Q: What is the target, and where does the binder sit?

A: It is a fimbrial protein from Gammaproteobacteria, possibly a single domain of it. A 78-residue minibinder lays three strands against a patch of its strands and loops. All structures and binding changes here are computed from predicted interfaces, not measured.

Q: Here is the target sequence: MKLKNKFIVAVLTTAAATSFAYAAGEQGQGSGKVQFHGYIIDAPCSLVSQDPIKVEFGQISRKVLQASNNTGESSVQAFDIELADCTFDELRQDDQQKDIPGEYVGDKVTVTFTYGAAIVGEDTNGDPIVSDMVGLDGKGATGAGVVIASNNTIVKNGVPLPPQKLQTGPNTLGFSSYVKGLGIADTGTTPSIKTGEFYATANFTLSYQ

And here is the starting binder: MKAEILSVTPYETKKGRNVNVVLVLITDEDEGKVVAAYVYIYEDPDGDDIHIAYVTYEGYNVKAVKKGDDFFASVERA

The first step mutates the binder from L to H at position 23. What happens?

A: Computed binding goes up sharply. On the second strand, L23 rests against target N157. Histidine keeps that contact and adds a hydrogen bond to the N157 backbone, which leucine's side chain cannot make and which may explain the gain. Binder L25 also meets target V159, while binder V21 leaves target P128. This becomes the parent sequence.

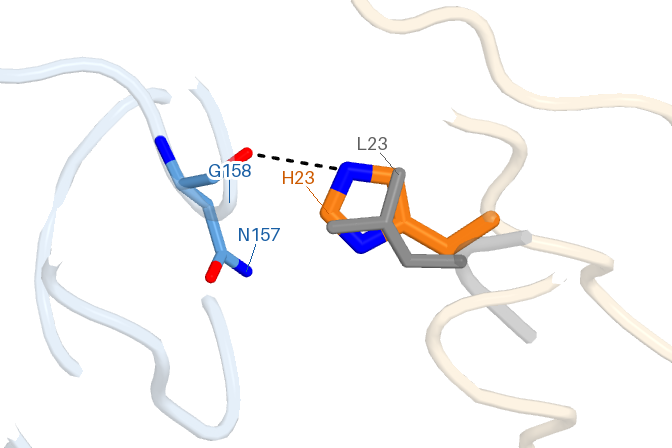
L to H at position 23 near target N157 and G158, with the old side chain gray, the new one orange and target residues blue. Each close-up shows one of several predicted models, with close polar atoms joined by dashes; the description keeps to bonds found in a majority of the models.

Q: How about H to Y at position 23, A to I at position 36 and Y to E at position 40?

A: That comes out far behind in the prediction. In the parent sequence, H23 bonds to target N157, A36 grazes target N157 and V159, and Y40 lies on target D127 and P128, bonding to the latter's backbone. The variant cannot be placed reliably, so its contacts are unknown. Glutamate might be repelled by D127, but no single mutation can be blamed.

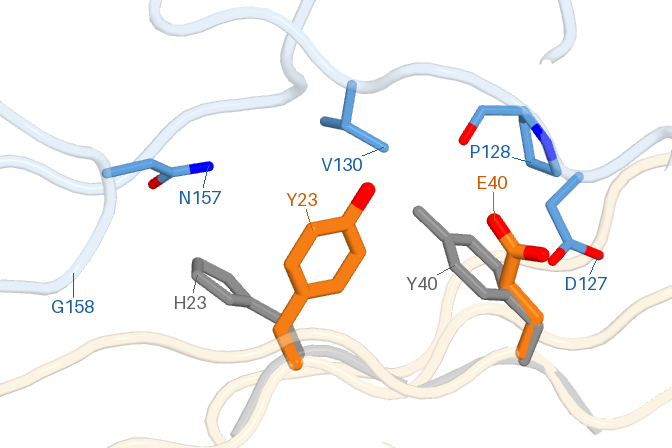
H to Y at position 23 and Y to E at position 40, overlaid on the parent's pose near target D127, P128 and N157.

Q: What does S to D at position 7 do?

A: Computed binding holds level. In the current parent sequence, this first-strand serine has no lasting contact with the target, and aspartate makes none either. S7 stays.

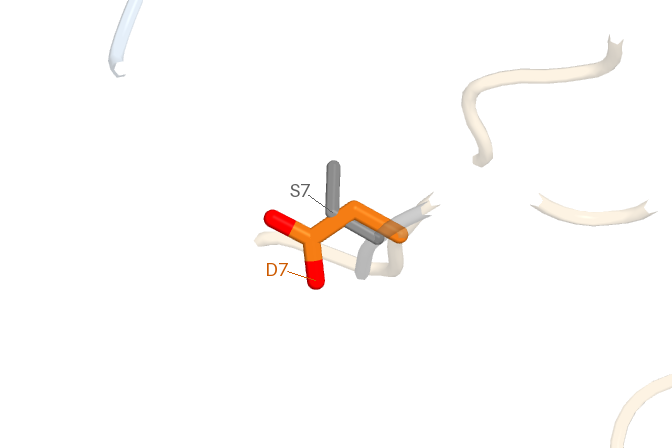
S to D at position 7, with no target residue near enough to draw.

Q: And Y to W at position 11, Y to L at position 38 and Y to R at position 40?

A: Computed binding goes down steeply, and none is kept. Binder Y11 normally sits against target I119, E122 and P128 and hydrogen bonds to E122, while Y38 covers target V130 and Y40 covers target D127 and P128. No dependable pose emerges for the variant. Replacing three interface tyrosines at once plausibly disrupts too much of the fit.

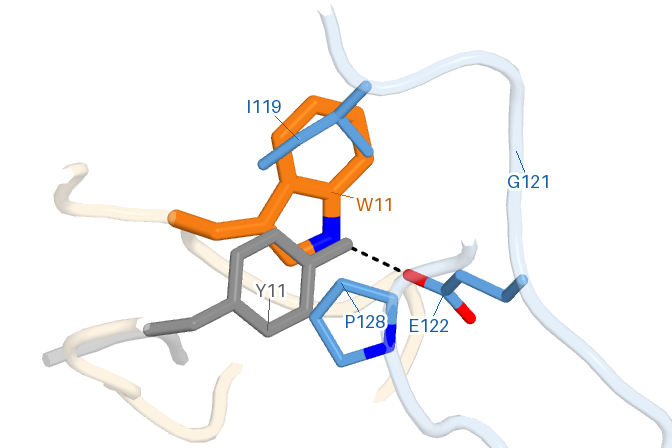
Y to W at position 11, with target I119, G121, E122 and P128.

Q: The next step combines S to D at position 7, H to L at position 23 and L to Q at position 25. How does it fare?

A: It comes out ahead in the prediction, and all three enter the parent sequence. Q25, on the second strand, trades leucine's contact with target V159 for a hydrogen bond to the backbone of target G158. L23 still touches target N157 without histidine's bond, and D7 skims target T114, Y115 and G116.

Elsewhere, binder V21 regains target P128, A36 meets target G158 and Y38 bonds to target N157, though Y42 loses its packing against target D127. The glutamine amide may take over the job of gripping this loop's backbone, but its effect is not isolated.

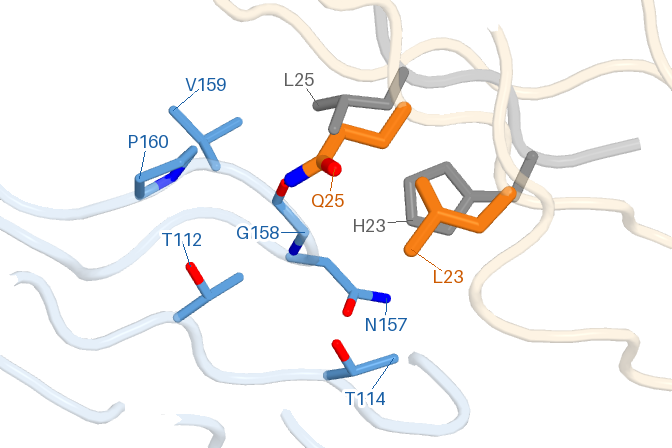
L to Q at position 25 and H to L at position 23, near target T114, N157, G158 and V159.

Q: What follows from Y to T at position 11?

A: The variant falls far behind in the prediction. Threonine on the first strand still touches target I119, but loses the contacts with target E122 and P128, hydrogen bond included. It seems too short to span the patch that the tyrosine ring and hydroxyl cover, and Y11 remains.

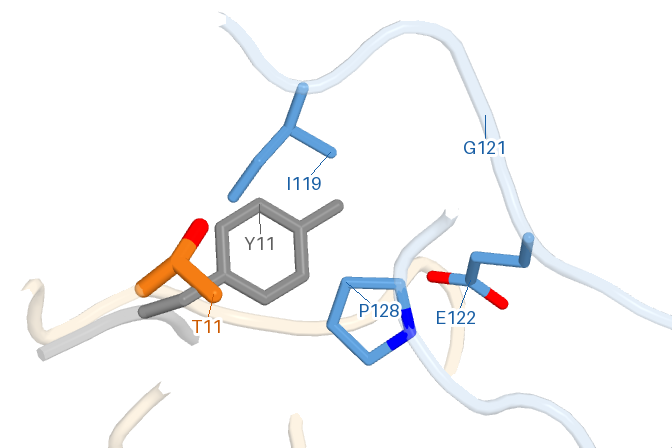
Y to T at position 11, beside target I119, E122 and P128.

Q: And V to I at position 34?

A: Computed binding is about unchanged. Either third-strand side chain leans on target P160, so the extra carbon appears to add little. The parent sequence keeps valine.

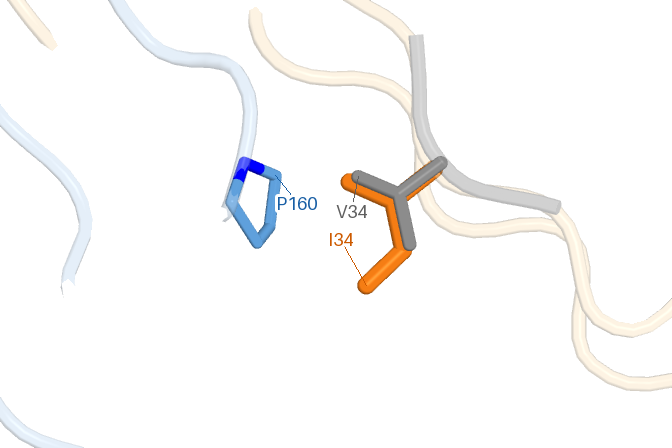
V to I at position 34, next to target P160.

Q: What about Y to F at position 40?

A: Computed binding goes up, and F40 is carried forward. Removing the hydroxyl costs the hydrogen bond to the backbone of target P128, but this third-strand ring stays against target D127 and P128 and now meets V130 too. Binder D7 settles against target Y115, while V19 loses target P128. The likely lesson is that the ring's fit on this largely nonpolar surface matters more than the bond.

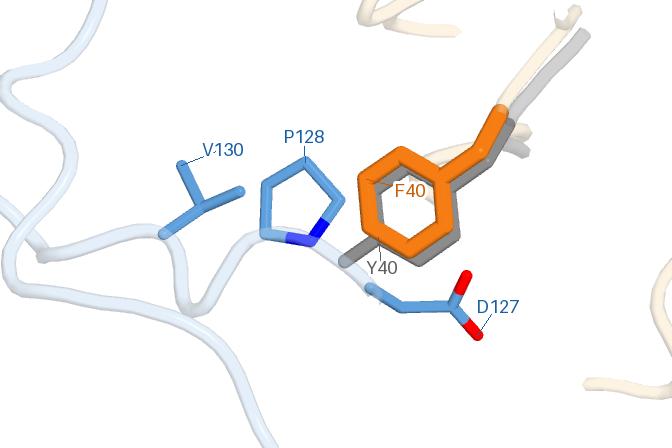
Y to F at position 40, with target D127, P128 and V130.

Q: How do L to A at position 23, V to I at position 34 and Y to M at position 42 do together?

A: They come out far behind in the prediction and are dropped. A23 only brushes target N157, and I34 keeps the contact with target P160. On the third strand, Y42 hydrogen bonds to target D127 and the G126 backbone, whereas methionine hardly reaches either. Binder V19 regains target P128. Since I34 alone is neutral in an earlier parent sequence, the losses at 23 and 42 are the likelier causes.

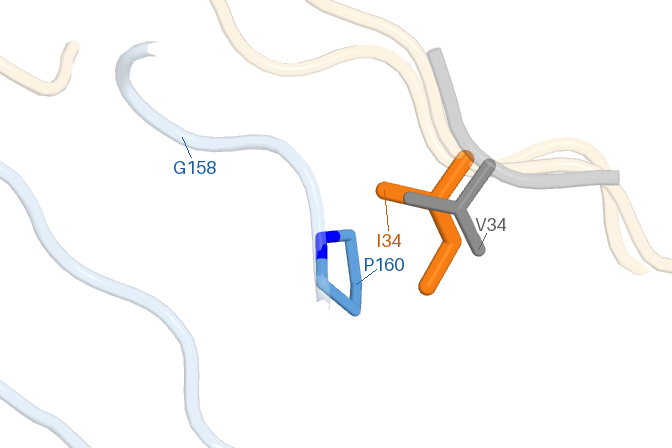
V to I at position 34, near target G158 and P160.

Q: What is the effect of T to R at position 13?

A: Computed binding goes down, so T13 stays. Arginine preserves the first strand's contact with target E122 and adds a hydrogen bond to the backbone of target G126, while binder V19 picks up target P128. These contacts do not explain the decline.

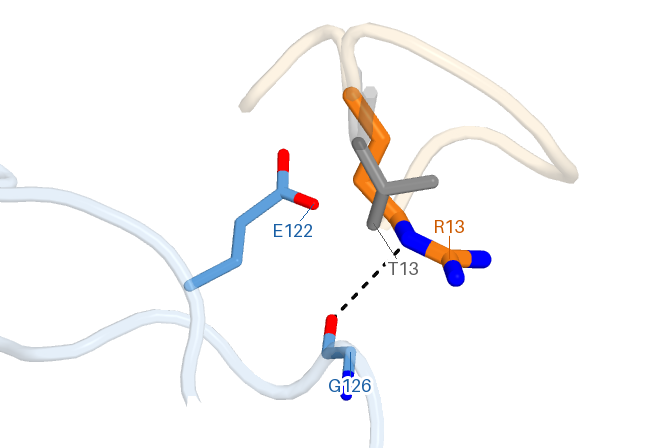
T to R at position 13, with target E122 and G126.

Q: And K to D at position 14, L to H at position 23 and Y to F at position 38?

A: The prediction puts this step far behind, leaving the parent sequence as it is. Binder K14, in a loop, touches target E122 and bonds to it through its own backbone. L23 touches target N157, and Y38 bonds to N157 while covering target V130. The variant's placement is too uncertain to give new contacts. Aspartate might repel E122, and phenylalanine lacks the bonding hydroxyl. Histidine's earlier benefit is no guarantee in this combination.

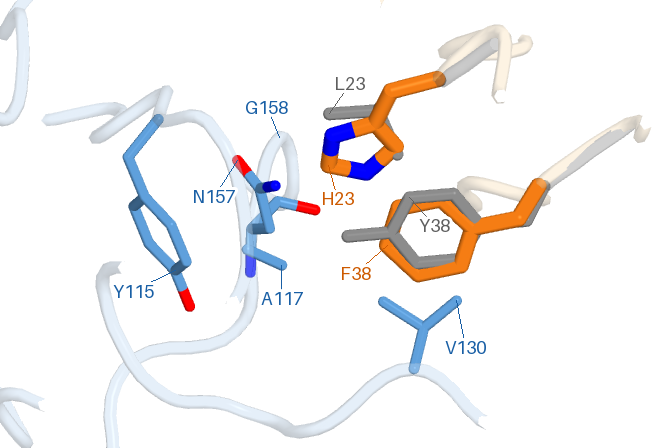
Y to F at position 38 and L to H at position 23, overlaid on the parent's pose near target V130, N157 and G158.

Q: What does G to D at position 47 bring?

A: It is roughly a tie in the prediction. Neither residue in this binder loop holds a contact with the target, and G47 is retained.

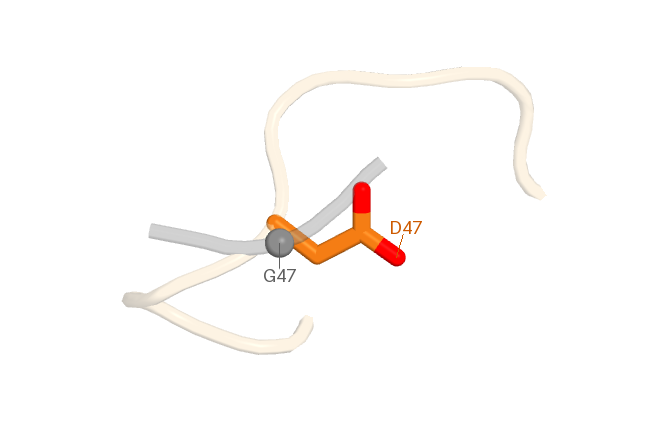
G to D at position 47, with no target residue within drawing range.

Q: How about E to P at position 12, L to V at position 23 and Y to W at position 42?

A: Computed binding goes down, and the set is discarded. P12 loses glutamate's faint contact with target E122, while V23 still meets target N157. W42 lies against target G126 and D127 and keeps the D127 hydrogen bond, but not the one to G126. Binder V19 and Y38 gain contacts with target P128 and A117, respectively. The lost bond or proline's poor fit in a strand could be responsible, but this step cannot separate them.

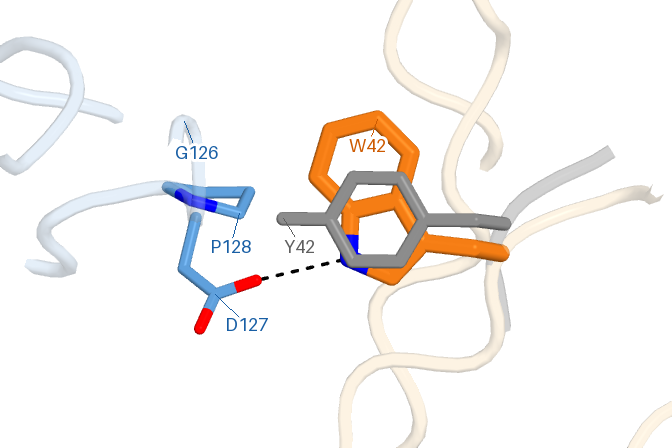
Y to W at position 42, beside target G126, D127 and P128.

Q: And Y to V at position 38?

A: This one comes out behind in the prediction, so Y38 stays. Valine on the third strand scarcely reaches target V130 and cannot bond to target N157. Binder Y42 also loses its bond to target G126, although V19 gains target P128. Tyrosine's length probably lets it bridge two parts of the site.

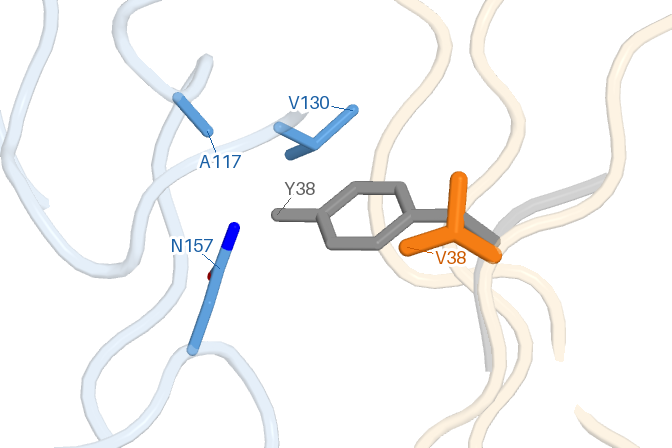
Y to V at position 38, with target A117, V130 and N157.

Q: What happens with K to M at position 14?

A: Computed binding stays about even, and K14 is kept. Methionine preserves both the contact with target E122 and the hydrogen bond, which comes from the binder's backbone. The positive charge therefore seems dispensable.

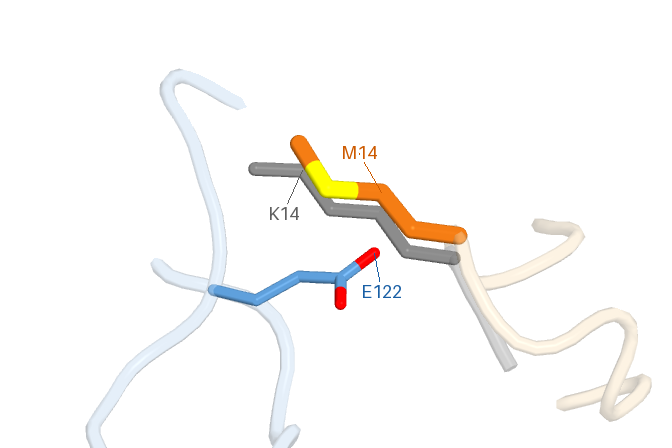
K to M at position 14, next to target E122.

Q: Which design leads overall?

A: The one carrying S to D at position 7, L to Q at position 25 and Y to F at position 40. It comes out far ahead of the start in the prediction, with a confidently modelled interface.

Its sequence is: MKAEILDVTPYETKKGRNVNVVLVQITDEDEGKVVAAYVFIYEDPDGDDIHIAYVTYEGYNVKAVKKGDDFFASVERA

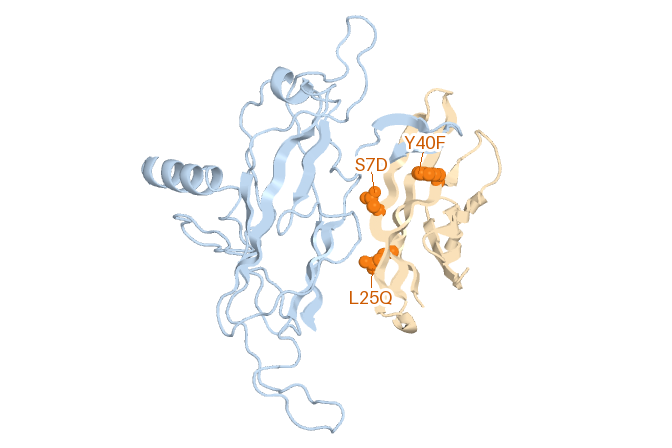
The whole final complex, with the target pale blue, the binder pale orange and side chains that differ from the start as orange spheres.

Q: So what does this target want from a binder?

A: The predictions favor a sheet bearing aromatic side chains: Y11 across target I119, E122 and P128, Y38 between target V130 and N157, and F40 over target D127, P128 and V130. Y42 bonding to target G126 and D127 also looks useful, though that evidence comes from combined mutations. At the target's N157 and G158 loop, they favor a side chain that can hydrogen bond to the backbone, either H23 beside L25 or, in the leading design, Q25 beside L23.

Binder positions 7, 14, 34 and 47 tolerate the single mutations tried. The predictions argue against small side chains at 11 or 38, arginine at 13, and the combinations that put a charge at 40 or replace Y42.